Q: The target is an Arm DNA-binding domain-containing protein from Bacteroidales, possibly just one domain of it.

Target sequence: MKATVSVICYKHKVLANGESPLMVRIAKDGKRTMKSLGISVNPTYWDFAKNQPKGNCPNRNLIKQVILKTEIRKG

Starting binder sequence: DPYEKYKNEIIDMFRDVGVSPKILKQIEKEINKLFRKVKKLSKKGDKKKIEKEMKKFVKNMKKILAKQKGLSADQAEQADFLMYEVLHFIDEQQ

Structure prediction before any mutation:
């Protein structure tokens, strides 16, 4: 049970709606697995230093709750 | 050198996805080329040219990955994610 779970934004991957996907990075035993979180954000609303939505991000609270559940449940 | 260590890890991940040795060599060549250029451009602080090289990398990698046959939809998706993970790593180094 020594997996590290992070939510990150792939700003260089641009979806049809112009947003970038949020990804789950699962690191365990020197291996990484990437999964789509199933949601996207405009990168201008993403804080890349904190890996959190900025204060003015649409649906910020929902996104924060999804991040929290994802990182706690898997880590 | 964090770039060299990371390259070895990402190549192992592409191999685990199911990418053939022939295609792996092409992927490694593209990653080496990108990392060499990014290291040089980072010393100059030329973020615009780094972005340009990142776009070239995506274009070339899509062509290389299209040559790989026999991947399931999940494996192809993982290979696509790994391509963008390389770019994310570069951003983390800046």
């Amino acid at each position: 049970m020594k997996a590290t779970v992070s939510v990150i934004c792939y700003k260089h991957k641009v979806l049809a709606n112009g947003e970038s996907p949020l990804m789950v990075r699962i690191a365990k035993d020197g291996k990484r697995t990437m999964k789509s979180l199933g949601i996207s954000v405009n990168p201008t609303y993403w804080d890349f230093a904190k890996n959190q939505p900025k204060g003015n991000c649409p649906n910020r609270n929902l996104i924060k709750q999804v991040i929290l559940k994802t990182e706690i449940r898997k880590g | 050198d964090p770039y060299e260590k990371y390259k070895n890890e990402i190549i192992d991940m592409f191999r685990d996805v199911g990418v053939s040795p022939k295609i792996l060599k092409q992927i490694e060549k593209e990653i080496n080329k990108l990392f060499r250029k990014v290291k040089k451009l980072s010393k100059k602080g030329d973020k615009k040219k780094i972005e340009k090289e990142m776009k070239k990398f995506v274009k070339n990698m899509k062509k290389i990955l299209a040559k790989q046959k026999g991947l399931s939809a999940d494996q192809a998706e993982q290979a696509d994610f790994l391509m963008y993970e390389v770019l994310h790593f570069i951003d983390e180094q800046q």

A: All structures and outcomes here are computed, with each swap judged from a predicted interface rather than a measurement.

Q: What does Met54→Glu do in the binder's third helix?

A: Computed binding goes down. Methionine packs against the target's His12, while glutamate only grazes it. That loop histidine probably suits a flexible, nonpolar neighbor better than a carboxylate.

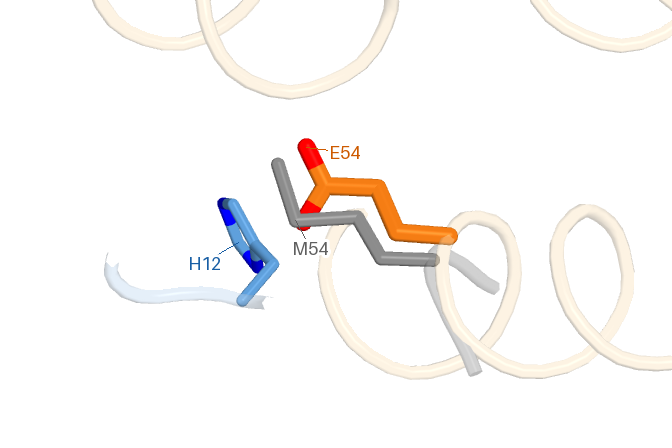
Met54→Glu beside the target's His12, with the old side chain in gray, the new one in orange and target residues in blue. In every panel, a dashed line is a polar contact in that particular model; the discussion ignores those that don't recur across predictions.

Q: And Glu92→Trp, near the end of the fourth helix?

A: The swap is computed to be unfavorable. Glutamate forms a salt bridge with the target's Arg25. Tryptophan gives that up and merely brushes the target's Phe48, so its large ring finds little to bury itself against.

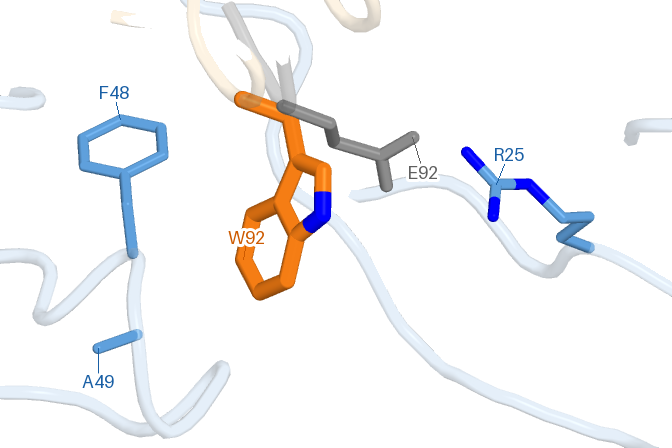
Glu92→Trp with the target's Arg25, Phe48 and Ala49.

Q: How does Asp80→Trp fare, earlier in that helix?

A: Computed binding drops. Aspartate pairs with the target's Lys13, but tryptophan makes no lasting contact. The binder's Phe81 gains packing on the target's Tyr10, apparently too little to replace the charge pair.

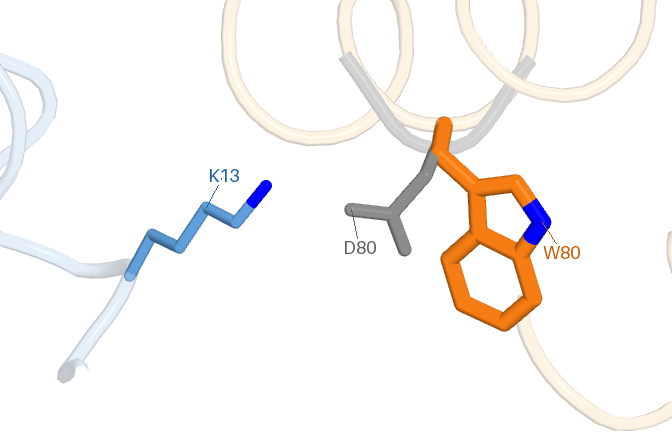
Asp80→Trp with the target's Lys13.

Q: What about Leu87→Glu, also in the fourth helix?

A: It is computed to be strongly unfavorable. Both side chains pack against the target's His12, so the contacts alone don't explain it. A plausible cost is putting a charge, which prefers water, where leucine offers a nonpolar surface.

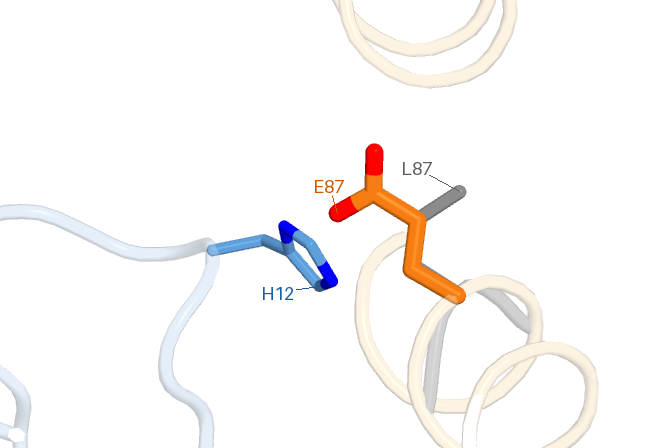
Leu87→Glu with the target's His12.

Q: What happens with Glu85→Tyr, on the same helix?

A: Computed binding goes down. Glutamate forms salt bridges with the target's Arg25 and Arg32, hydrogen-bonds to its Tyr10 and rests on its Met34. Tyrosine lies against the target's Ile8, Tyr10, Arg25 and Met34 and hydrogen-bonds to Arg25, while the binder's Phe81 gains a backbone hydrogen bond to Tyr10. The extra packing seems a poor trade for a negative charge between arginines.

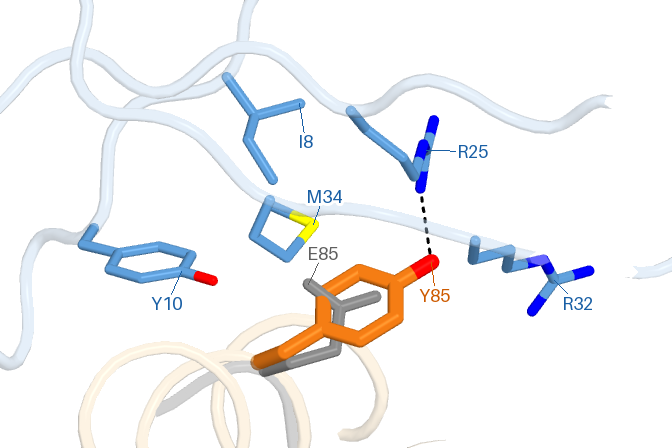
Glu85→Tyr with the target's Ile8, Tyr10, Arg25, Arg32 and Met34.

Q: Over in the first helix, what does Glu9→Tyr do?

A: This variant is computed to be unfavorable. Glutamate hardly reaches the target's Arg32, whereas tyrosine packs against it and hydrogen-bonds to it. The binder's Phe81, Leu82 and Glu85 gain packing too, but its His88 leaves the target's Tyr10 and its Glu92 loses the target's Arg25. With such mixed changes, the cause is unclear.

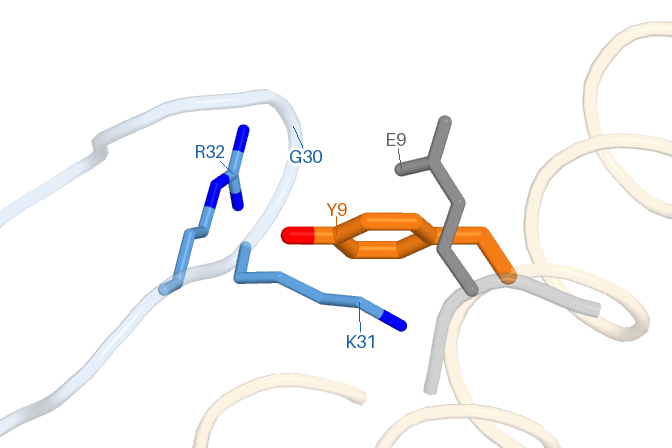
Glu9→Tyr with the target's Gly30, Lys31 and Arg32.

Q: And Tyr84→Val, in the fourth helix?

A: Computed binding falls. Like tyrosine, valine touches the target's Tyr10, His12 and Lys13, but it presumably covers this loop less fully than a broad ring. The binder's Met54 also slips off His12, while its Leu82 picks up the target's Met34.

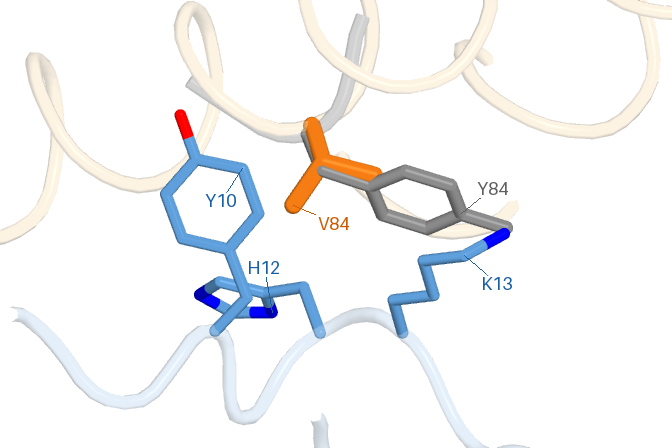
Tyr84→Val with the target's Tyr10, His12 and Lys13.

Q: What comes of Met13→Trp, in the first helix?

A: Computed binding is about unchanged, so the swap is not kept. Tryptophan retains methionine's packing on the target's Arg32 and adds a hydrogen bond to the backbone of its Gly30. The binder's Phe81 and Glu85 gain contact with the target's Tyr10, but the Glu92 salt bridge disappears. Gains and losses may cancel.

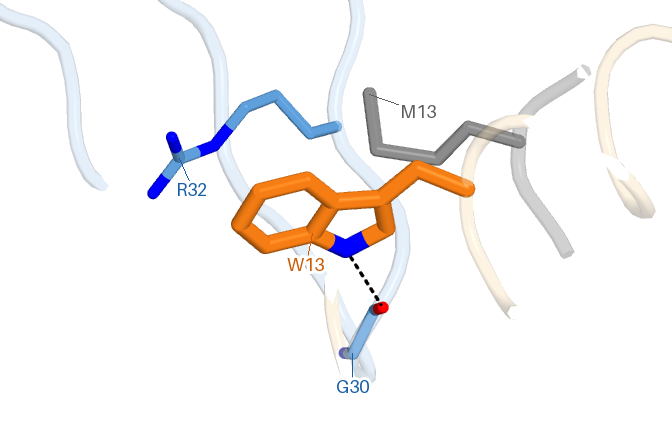
Met13→Trp with the target's Gly30 and Arg32.

Q: How about Asp80→Gln?

A: It is computed to be unfavorable. Glutamine is polar but neutral, and it holds no steady contact where aspartate pairs with the target's Lys13. The surrounding contacts shift as they do with Met13→Trp. Together with Asp80→Trp, this suggests that position 80 needs its charge.

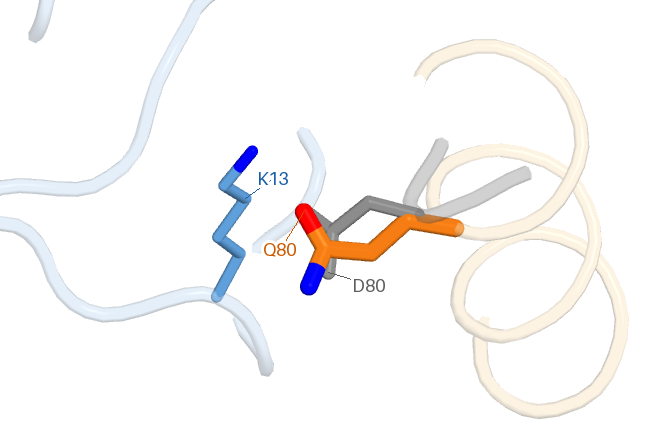
Asp80→Gln with the target's Lys13.

Q: What does His88→Glu do in the fourth helix?

A: Computed binding goes up, and this variant becomes the running best. Histidine packs on the target's Ile8 and Tyr10, while glutamate keeps only Tyr10. The binder's Phe81 and Glu85 now pack against that tyrosine and its Leu82 against the target's Met34, though Glu92 loses its salt bridge. The helix may sit better without histidine, but similar shifts appear in variants that don't improve, so the explanation is uncertain.

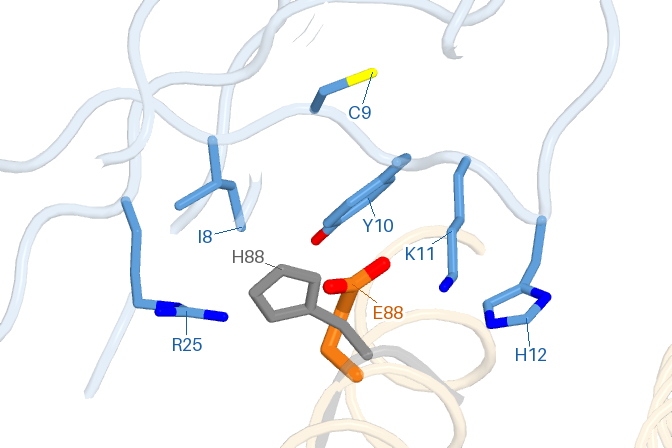
His88→Glu with the target's Ile8, Tyr10, His12 and Arg25.

Q: With Glu88 in place, how does Tyr84→Leu fare?

A: Computed binding goes down sharply. Leucine still meets the target's Tyr10, His12 and Lys13, but the binder's Asp91 stops packing against His12. Both aliphatic replacements at 84 cost a neighbor its packing on that histidine, suggesting that tyrosine helps seat the whole loop.

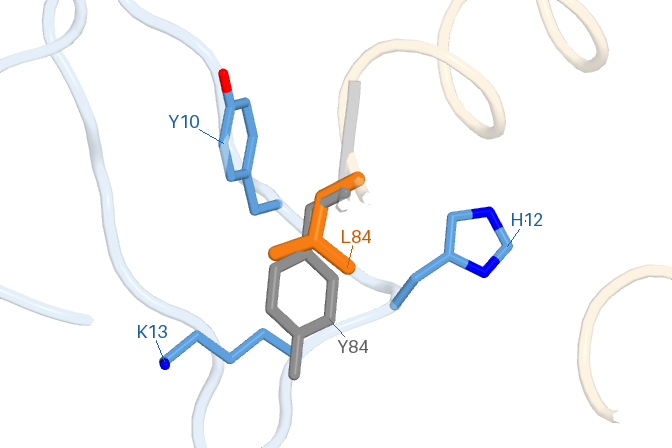
Tyr84→Leu with the target's Tyr10, His12 and Lys13.

Q: And Asp80→Glu?

A: The swap is computed to be favorable, and it joins Glu88 in the running best. The salt bridge to the target's Lys13 remains. Glutamate keeps the charge that tryptophan and glutamine lack, and its extra methylene may let it reach the lysine more comfortably.

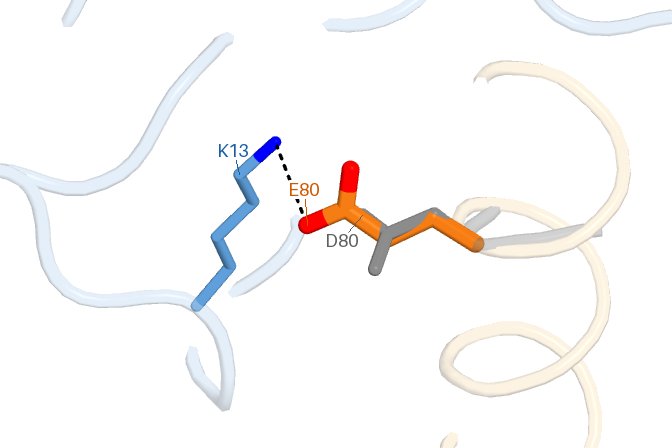
Asp80→Glu with the target's Lys13.

Q: What happens with Glu88→Thr?

A: Computed binding holds about level, and Glu88 stays. Threonine only skims the target's Tyr10 and Arg25, where glutamate packs against Tyr10. Neither that packing nor a negative charge looks essential here, so the earlier gain may owe more to removing histidine.

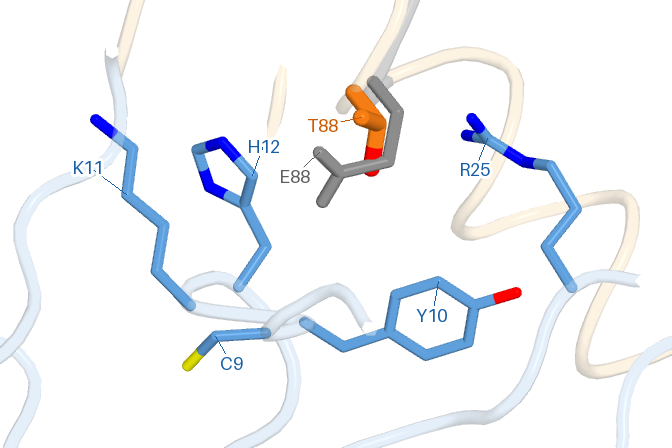
Glu88→Thr with the target's Tyr10, His12 and Arg25.

Q: And Glu88→Asp?

A: It is computed to be very unfavorable. Aspartate trades packing on the target's Tyr10 for a salt bridge with its Arg25. Meanwhile, the binder's Phe81 loses its backbone hydrogen bond to Tyr10, and its Glu85 stops packing on the target's Arg32. Since the similarly short threonine is tolerated, length alone is an unlikely cause. A charge so close to the backbone may draw the helix out of position.

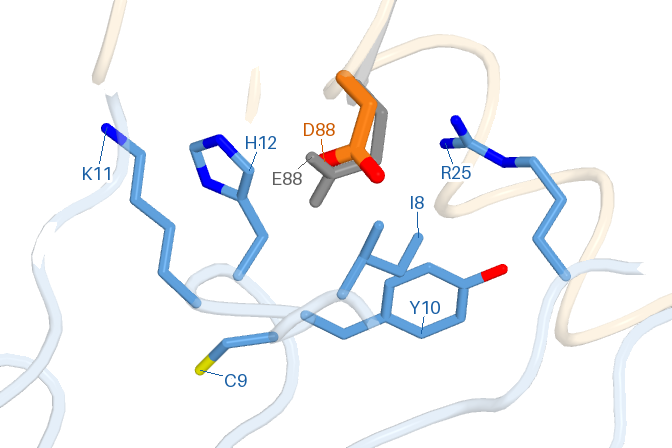
Glu88→Asp with the target's Tyr10, His12 and Arg25.

Q: What does Gln78→Ser do, early in the fourth helix?

A: Computed binding falls steeply. Glutamine hydrogen-bonds to the backbone of the target's Met34, in a strand, while serine makes no stable contact. The binder's Glu85 also loses packing on the target's Arg32. Serine is probably too short to secure this end of the helix.

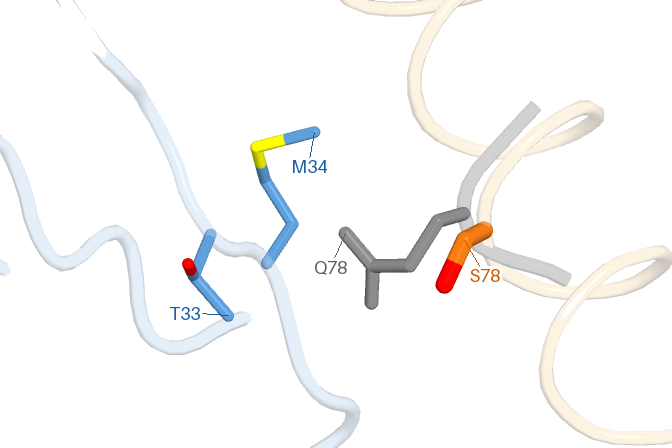
Gln78→Ser with the target's Thr33 and Met34.

Q: How does Glu85→Val turn out?

A: The swap is computed to be highly unfavorable. Glutamate ties together the target's Tyr10, Arg25, Arg32 and Met34. With valine, the prediction gives no reliable placement of the binder, so there are no new contacts to interpret. As with tyrosine, losing the charge between the arginines is a likely cause.

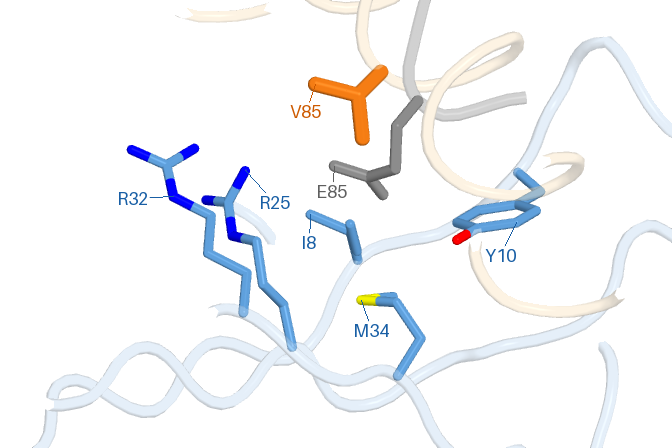
Glu85→Val with the target's Tyr10, Arg25, Arg32 and Met34.

Q: What about Phe81→Ile, a turn earlier?

A: It is computed to be roughly neutral, and Phe81 stays. Isoleucine packs against the same target residues, Tyr10, Met23 and Met34, without the backbone hydrogen bond to Tyr10. The binder's Glu92 regains its salt bridge, while its Asp16 loses one with the target's Lys31 and its Leu82 and Glu85 lose some packing. This patch seems to want nonpolar bulk, not necessarily a ring.

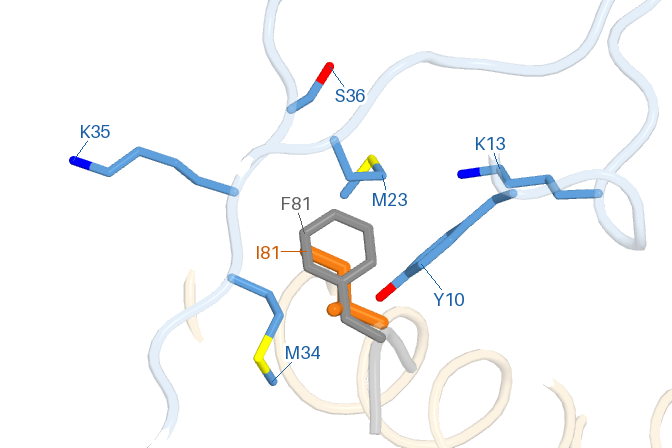
Phe81→Ile with the target's Tyr10, Met23, Met34 and Lys35.

Q: Back in the first helix, what does Met13→Asn do?

A: Computed binding rises, making this the running best. Methionine lies against the target's Arg32, whereas asparagine hydrogen-bonds to the backbone of both Gly30 and Arg32. The binder's Glu9 now packs on Gly30 and forms a salt bridge with Arg32, which the binder's Leu82 also reaches. A compact amide, able to donate and accept hydrogen bonds, may let the helix settle closer than methionine or tryptophan allows.

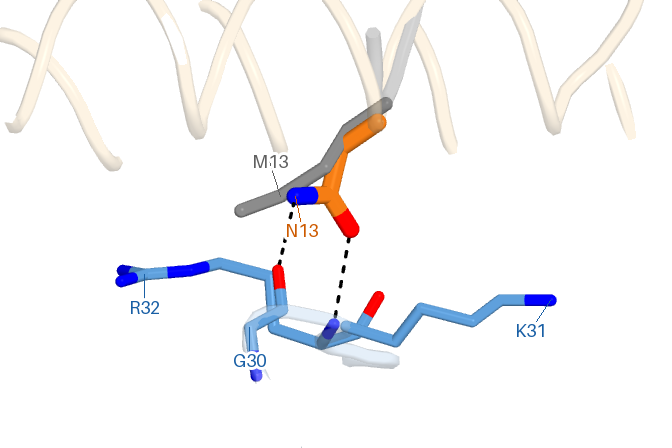
Met13→Asn with the target's Gly30, Lys31 and Arg32.

Q: And Tyr6→Phe, on the same helix?

A: Computed binding stays much the same, and Tyr6 is retained. In this design either ring only grazes the target's Arg32, so the hydroxyl appears to add little.

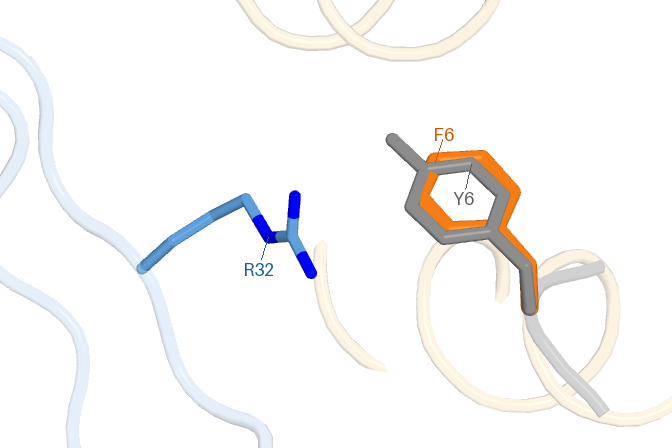
Tyr6→Phe with the target's Arg32.

Q: Which design is best overall?

A: The one carrying His88→Glu, Asp80→Glu and Met13→Asn. Its computed binding is far better than the starting design's, and its interface is predicted with confidence.

Final binder sequence: DPYEKYKNEIIDNFRDVGVSPKILKQIEKEINKLFRKVKKLSKKGDKKKIEKEMKKFVKNMKKILAKQKGLSADQAEQAEFLMYEVLEFIDEQQ

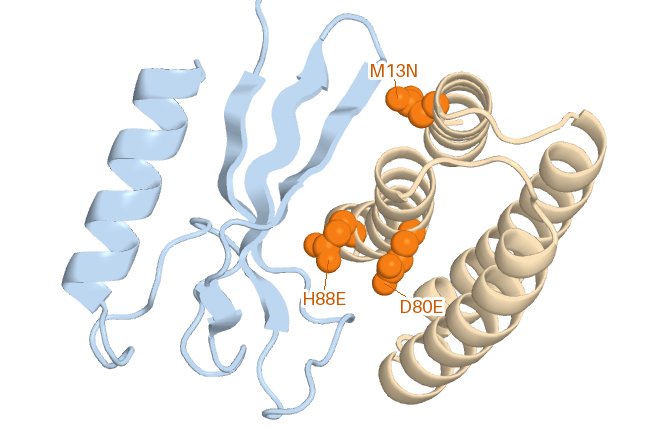
The whole final complex, with the target in pale blue, the binder in pale orange and the side chains that differ from the start as orange spheres.

Q: What does this target want from a binder?

A: The predictions favor a fourth helix that combines well-placed acids with nonpolar packing. The binder's Glu85 sits between the target's Arg25 and Arg32, its Glu80 pairs with Lys13, and its Gln78 reaches the Met34 backbone. Around the target's His12, they favor tyrosine at binder position 84 and nonpolar residues at 54 and 87. Position 81 takes phenylalanine or isoleucine against the target's methionines, and 88 takes glutamate or threonine.

In the first helix, they favor asparagine at 13 for the target's backbone at Gly30 and Arg32, with Glu9 beside that arginine. The binder's Asp16 and Asp91 pair with the target's Lys31 and Lys11, respectively, though neither is tested by a swap.

The predictions disfavor removing the charge at 80 or 85, shortening Gln78, making 84 aliphatic, or placing glutamate at 54 or 87, tyrosine at 9 or tryptophan at 92. Aspartate at 88 is also one to avoid: it forms a new salt bridge, yet computed binding drops sharply as neighboring contacts are lost.